# A nanobody against a DUF2087 protein

Our target was a DUF2087 domain-containing protein from Proteinivorax, or possibly a single domain of it. The site lay across several helices and their adjoining loops, where charged side chains mixed with hydrophobic ones.

Target sequence: MNEIFETTQAQQEKIIKNYFEENEKLKLKQMPAKQKRKAVILKRIAEEFNPDSKYTEKEVNDLIENIYPDYVTIRRYLIEFGFMERTKDGSKYWIKR

The binder was a nanobody of 114 residues, numbered sequentially here rather than by an antibody scheme.

Starting sequence: QVQLVESGGGLVQVGGSLRLSCVVSGSISSVNAMGWYRQAPGKRREMVADIRGTGIIFYAGSVKGRFTISRDNAKKTSYLQMNNVKPEDTGVYYCRLIYIFEYWGQGTQVTVSS

Structure prediction before any mutation:
Amino acid sequence: MNEIFETTQAQQEKIIKNYFEENEKLKLKQMPAKQKRKAVILKRIAEEFNPDSKYTEKEVNDLIENIYPDYVTIRRYLIEFGFMERTKDGSKYWIKR
Amino acid sequence: QVQLVESGGGLVQVGGSLRLSCVVSGSISSVNAMGWYRQAPGKRREMVADIRGTGIIFYAGSVKGRFTISRDNAKKTSYLQMNNVKPEDTGVYYCRLIYIFEYWGQGTQVTVSS
Repeated sequence: MNEIFETTQAQQEKIIKNYFEENEKLKLKQMPAKQKRKAVILKRIAEEFNPDSKYTEKEVNDLIENIYPDYVTIRRYLIEFGFMERTKDGSKYWIKR
Repeated sequence: QVQLVESGGGLVQVGGSLRLSCVVSGSISSVNAMGWYRQAPGKRREMVADIRGTGIIFYAGSVKGRFTISRDNAKKTSYLQMNNVKPEDTGVYYCRLIYIFEYWGQGTQVTVSS
């Protein structure tokens, strides 16, 4: 979580521009290898969720699949990087405040 | 260096229509996550309509069926078509962009008169 706050606005804009397609819809071209770049990408993806809603795992998967085909990896990263939380049994997911 | 400029506000009669526009300028490559918020005097700013980067659209219940949000990514512009306006639609309408950070426009006044 703290890694994204160490990246400048200009660096974050460059990462977004380089890793997302310039399309009408948000599409991730590939997942970066560096953790700081992952954090920027994941923050942008997390913004697609309504912070006032709780989601089933399928709903999370479907939303992420619109952005990137490997939705399992993105879903796991959203939890691991601290952008989302979930119940122990995985029945509900939500944006971490 | 990112700026959002709303236009199209003004006076409109109850039952009438108005179209708001928001143009984004600056070093930004796309405008795929945009929304419209409004604030009446003494009230909190509330979401009116919102397009997510995936294209999913949310509307406030009070405007569903009357307002339509759209965007033109090539022109870096979002639109809010307001139809069948009511007195409670009066307020300052703000454009919102989520790119990396949250950006807001200066607002445009909409006044609904009988």

Nothing here was measured: the structures were computed, and every verdict on binding was inferred from them. Each step altered the best design so far, which we will call the baseline, and was compared with it.

## The contacts of CDR3 and CDR2

Let's begin in CDR3, with Y99I and I100L. The binder's Y99 lay against target E13 and I16, and its I100 against Q12, E13 and I16. The pair was predicted to be tolerated, with no real gain, so the baseline stayed. I99 only grazed E13, while L100 reached target K43 and R44, and CDR1 picked up contacts. Gains and losses may have cancelled.

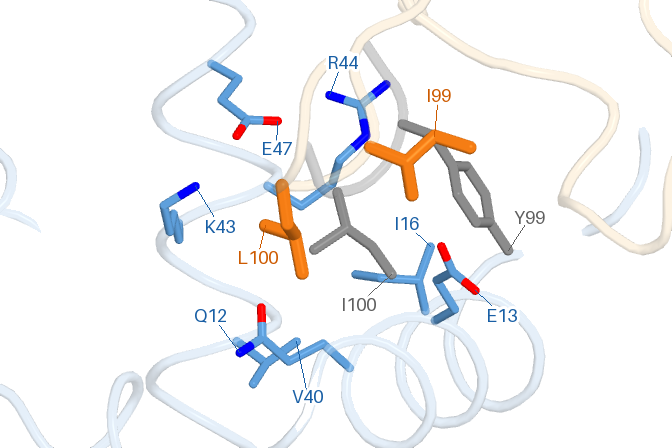
Y99I and I100L near target Q12, E13, I16, K43 and R44, with old side chains gray, new ones orange and target residues blue. Dashes in these pictures mark polar contacts in a single prediction; only those that persist from model to model count as bonds in the text.

Step two made R52H and G53S in CDR2. R52 rested on target E48, and the backbone of G53 hydrogen-bonded to target L26 and E48. The prediction was that this would be damaging. No reliable pose emerged; perhaps the backbone pairing left little room for a side chain at 53.

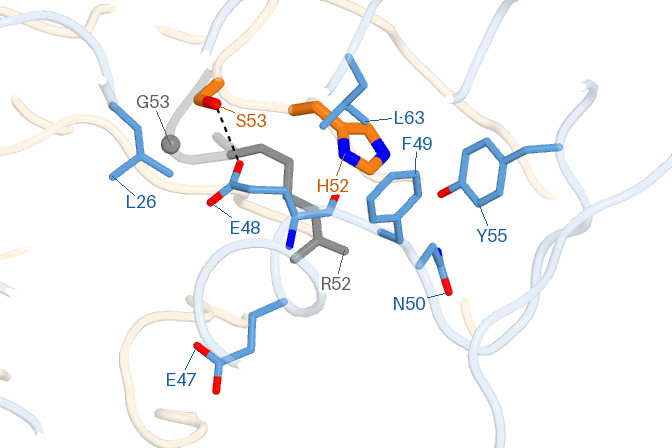
R52H and G53S near target L26, E47 and E48.

Next came R52A with Y99N, replacing the side chains that touched target E48 and the E13–I16 patch. This was predicted to be damaging, and the complex could not be placed with confidence. Both substitutions removed packing surface, so either could have been responsible.

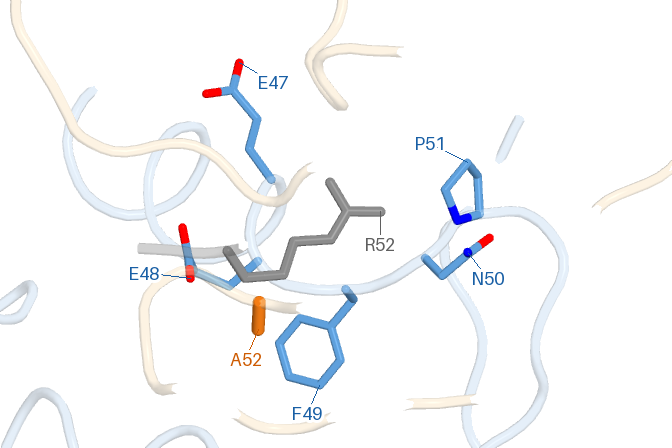
R52A beside target E47, E48 and N50.

Step four tried F101I and Y103R in CDR3, where F101 packed against target Q9 and Y103 brushed target E13. The pair was modelled as damaging. Without a trustworthy pose, we could only suspect that the aromatic rings helped cover this helix or shape the loop.

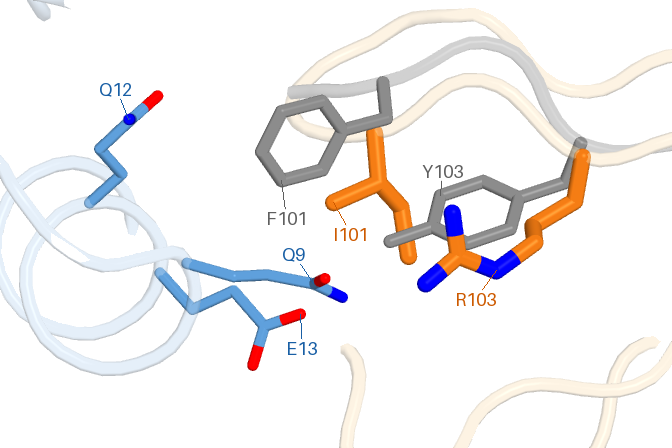
F101I and Y103R, laid onto the earlier design's pose, near target Q9, Q12 and E13.

Then came T54S and I98R. T54 touched target E48 and I67 and bonded to E48 through its backbone, while I98 barely reached target E47. Together they were predicted to be damaging, with no dependable pose, and the starting design remained the baseline. Serine lacks threonine's methyl group, which may have cost packing, though the arginine could equally have been at fault.

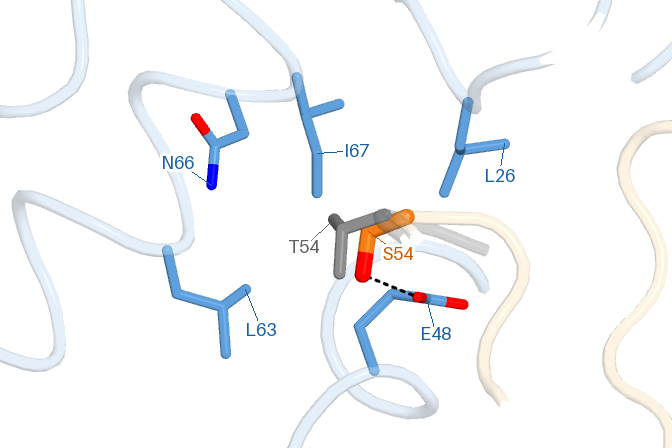
T54S among target L26, E48, L63 and I67.

## The helix carrying target R44, E47 and E48

Step six combined A33N in CDR1 with Y99I. A33 had only slight contact with target R44, and Y99 lay on target E13 and I16. This was predicted to be strongly advantageous, and it became the baseline. N33 hydrogen-bonded to target R44, E48 and the backbone of E47, while I99 kept the contact with I16. An amide can both donate and accept hydrogen bonds, which likely suited this mix of charges, although the step did not separate the two substitutions.

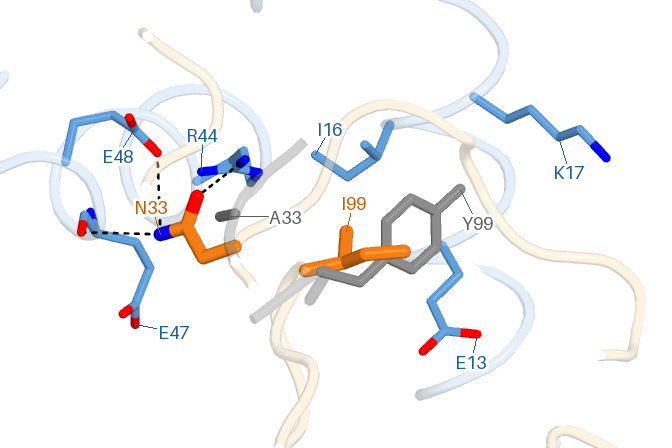
A33N and Y99I with target I16, R44, E47 and E48.

On that background came V31A and I100L. V31 packed against target N23, K25 and L26, and I100 against I16, K43 and R44. The pair was computed to be advantageous and was carried forward. A31 now touched target F20 and made a backbone hydrogen bond to R44; L100 added target Q12 and a backbone bond to E47. Both loops may have settled closer to the helix.

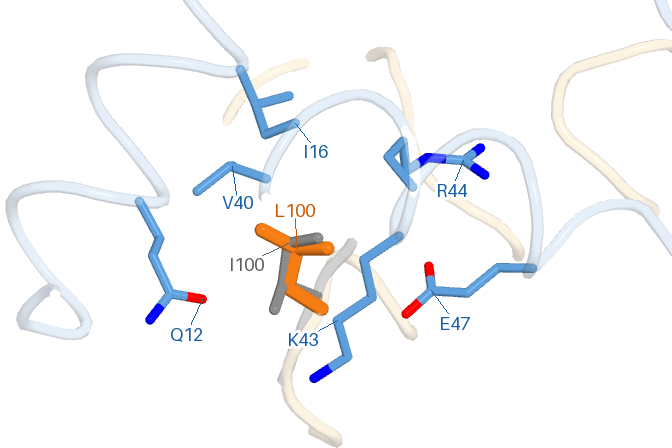
I100L with target Q12, I16, K43, R44 and E47.

Step eight made N33V alone, at the residue bonded to target R44, E47 and E48. It was predicted to be damaging. Valine only skimmed R44 and E48, and the binder's D72 came near the like-charged target E24. Since valine is similar in size but its side chain cannot hydrogen-bond, asparagine's polarity was probably what mattered.

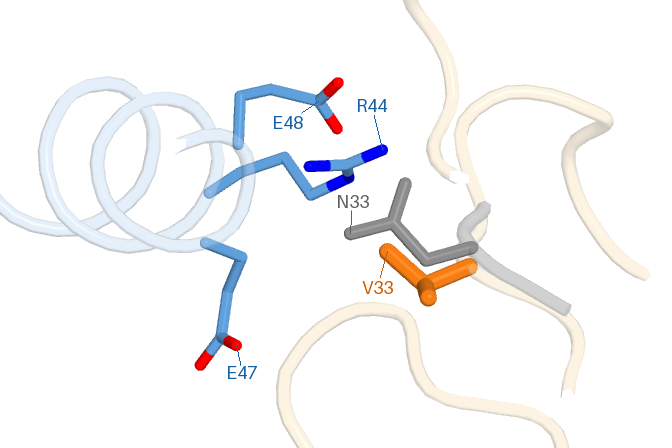
N33V facing target R44, E47 and E48.

Another single substitution followed, I98L, where isoleucine had scarcely touched target E47. The prediction called it advantageous, and it joined the baseline. Leucine packed properly against E47. Its branch sits one carbon farther from the backbone, which plausibly helped it reach the glutamate's hydrocarbon stem.

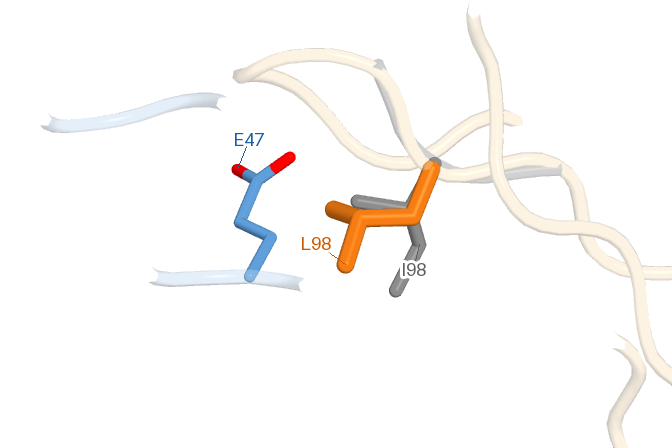
I98L beside target E47.

## CDR1 and the patch around target I16

Step ten paired S29K with N33Y. S29 touched target K17 and hydrogen-bonded to E22, while N33 bonded to target R44, E47 and E48. This was predicted to be severely damaging, and no convincing pose was found. Lysine may have been repelled by K17, and tyrosine may have been too large for asparagine's place.

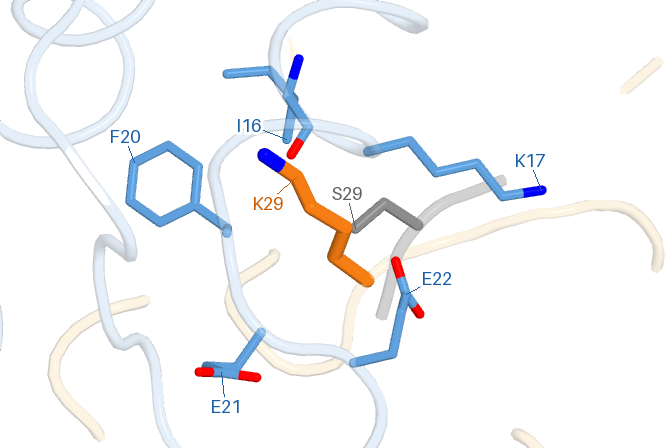
S29K, laid onto the earlier design's pose, near target K17, F20 and E22.

Step eleven combined N33Y, at that same polar contact, with L100F. L100 packed against target Q12, I16, K43 and R44, with backbone bonds to K43 and E47. The modelled effect was highly damaging, again leaving the pose uncertain. Tyrosine at 33 was the shared suspect, but it was never tried alone.

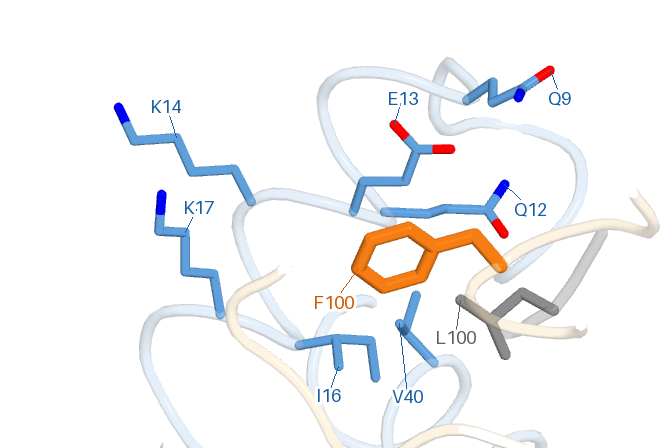
L100F, laid onto the earlier design's pose, near target Q12, E13, I16 and V40.

L100I then restored the original residue at that spot between the target's helices. On its own, it was predicted to be damaging. Isoleucine still touched target I16, K43 and R44, but lost Q12 and the backbone bonds to K43 and E47. Branching next to the backbone probably seated the loop less well, which supported leucine's share in the gain at step seven.

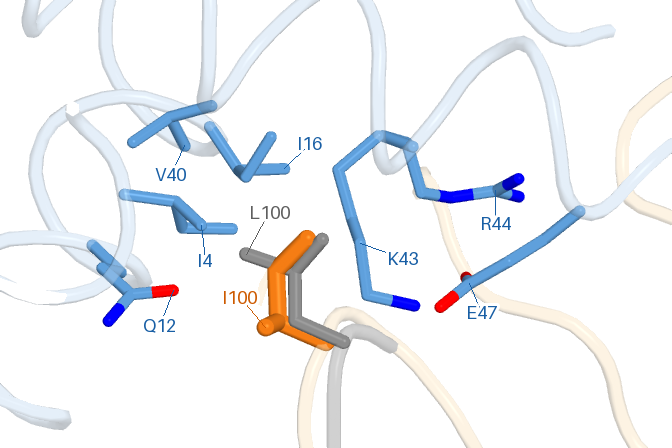
L100I with target Q12, I16, K43, R44 and E47.

Step thirteen made A31P and L100F. A31 touched target F20 and bonded to R44, and L100 lay between target Q12, I16, K43 and R44. The pair was predicted to be very damaging. F100 kept that packing and added target V40, but lost the backbone bond to K43. P31 traded F20 for target E24, K25 and L26, while the binder's S27, S29 and S30 lost hydrogen bonds to target K17 and E22. Proline may have bent CDR1 out of position, though phenylalanine could not be cleared.

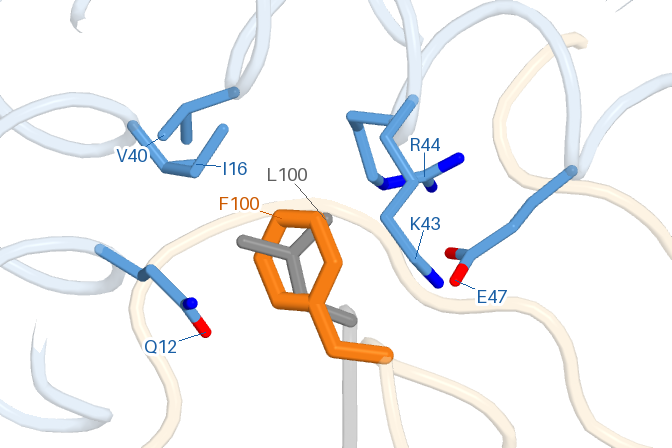
L100F with target Q12, I16, V40, K43 and R44.

## The acidic residues of the target's loop and helix

Next were S29T and N33F, replacing the serine at target K17 and E22 and the asparagine at target R44, E47 and E48. A heavily damaging effect was predicted, with no credible pose. Threonine was the milder change, so the likelier cause was a bulky ring unable to make asparagine's hydrogen bonds.

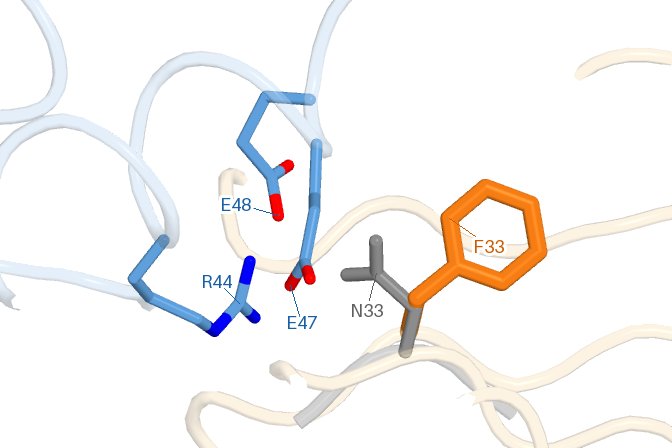
N33F facing target R44, E47 and E48.

Step fifteen made N33E and L98F, both at residues that contacted target E47. They were computed to be severely damaging, and no pose could be trusted. Glutamate might have paired with target R44, but it would also have brought negative charge beside E47 and E48. The larger ring at 98 may have added crowding.

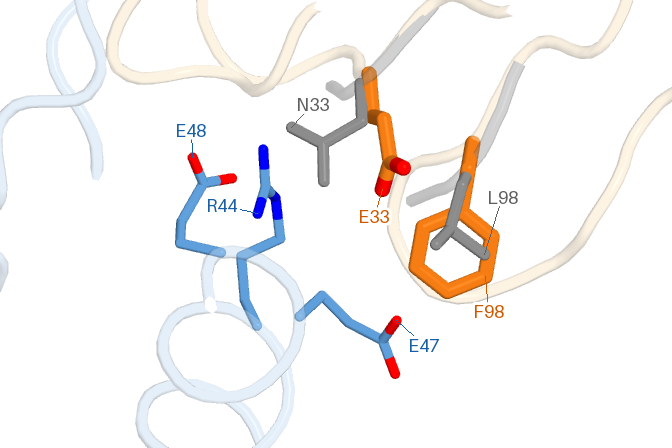
N33E and L98F near target R44, E47 and E48.

Then came S30Y with L98R. S30 hydrogen-bonded to target E22 and the backbone of N23, and L98 packed against target E47. This was predicted to be damaging. Y30 packed on the loop and kept its backbone bond, but lost serine's side-chain bonds. R98 formed a salt bridge with E47, yet sat near the positive target K43, and the bonds from binder N33 to E48 and binder L100 to E47 disappeared. The salt bridge apparently could not offset these costs.

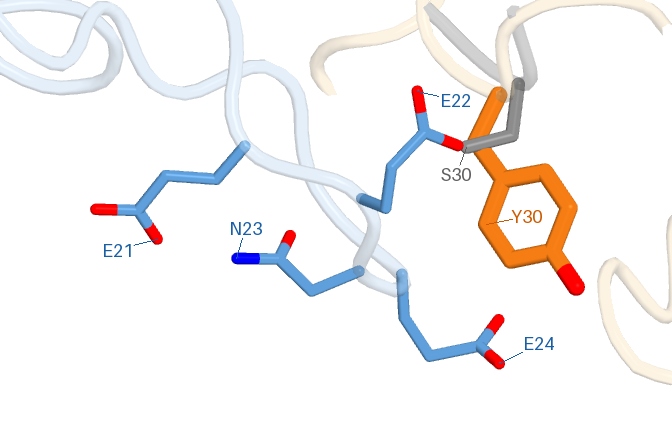
S30Y beside target E22, N23 and E24.

Step seventeen tried I28V and G53D. I28 had no lasting contact with the target, whereas G53 bonded through its backbone to target L26 and E48. The prediction was strongly damaging, with no secure pose. Aspartate may have crowded the backbone pairing, as suspected for serine, and repelled E48, though I28V could also have disturbed CDR1.

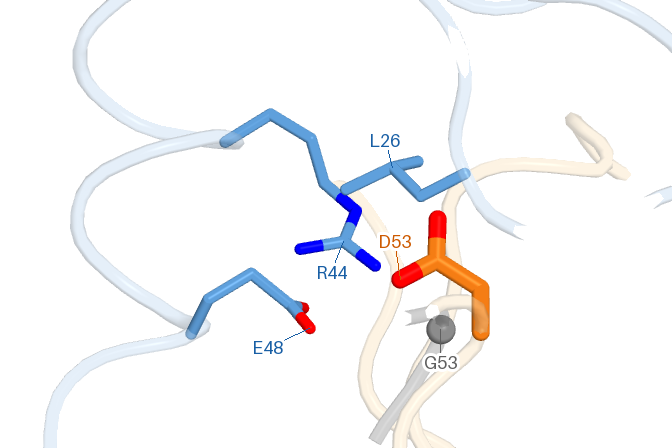
G53D, laid onto the earlier design's pose, near target L26, R44 and E48.

## What this target wants from a binder

The best design overall was the baseline from step nine, carrying V31A, A33N, I98L, Y99I and I100L. It was predicted to be far better than the start, with a confidently modelled interface.

Final sequence: QVQLVESGGGLVQVGGSLRLSCVVSGSISSANNMGWYRQAPGKRREMVADIRGTGIIFYAGSVKGRFTISRDNAKKTSYLQMNNVKPEDTGVYYCRLLILFEYWGQGTQVTVSS

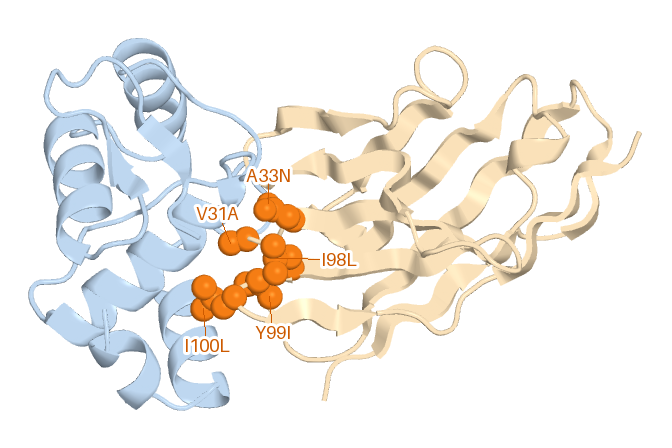
The whole final complex, with the target pale blue, the binder pale orange and the side chains that differ from the start as orange spheres.

The predictions favored a compact, neutral amide at binder position 33, bonding to target R44, E47 and E48. They favored leucine over isoleucine at 98, against target E47, and at 100, against target Q12, I16, K43 and R44. Alanine at 31 and isoleucine at 99 suited target F20 and I16, though neither was tested alone.

Around this core, the favored design kept small serines at 27, 29 and 30 for target K17, E22 and N23. It also kept R52, G53 and T54 along target E48, with glycine's backbone paired to target L26, and aromatic F101 and Y103 at target Q9, Q12 and E13.

The predictions argued against valine at 33 and isoleucine at 100. On the weaker evidence of paired substitutions, they also disfavored rings or negative charge at 33, proline at 31, a side chain at 53, arginine at 98, and phenylalanine at 98 or 100. On this surface of mixed charges, they preferred well-placed hydrogen bonds and snug aliphatic packing to added bulk or charge.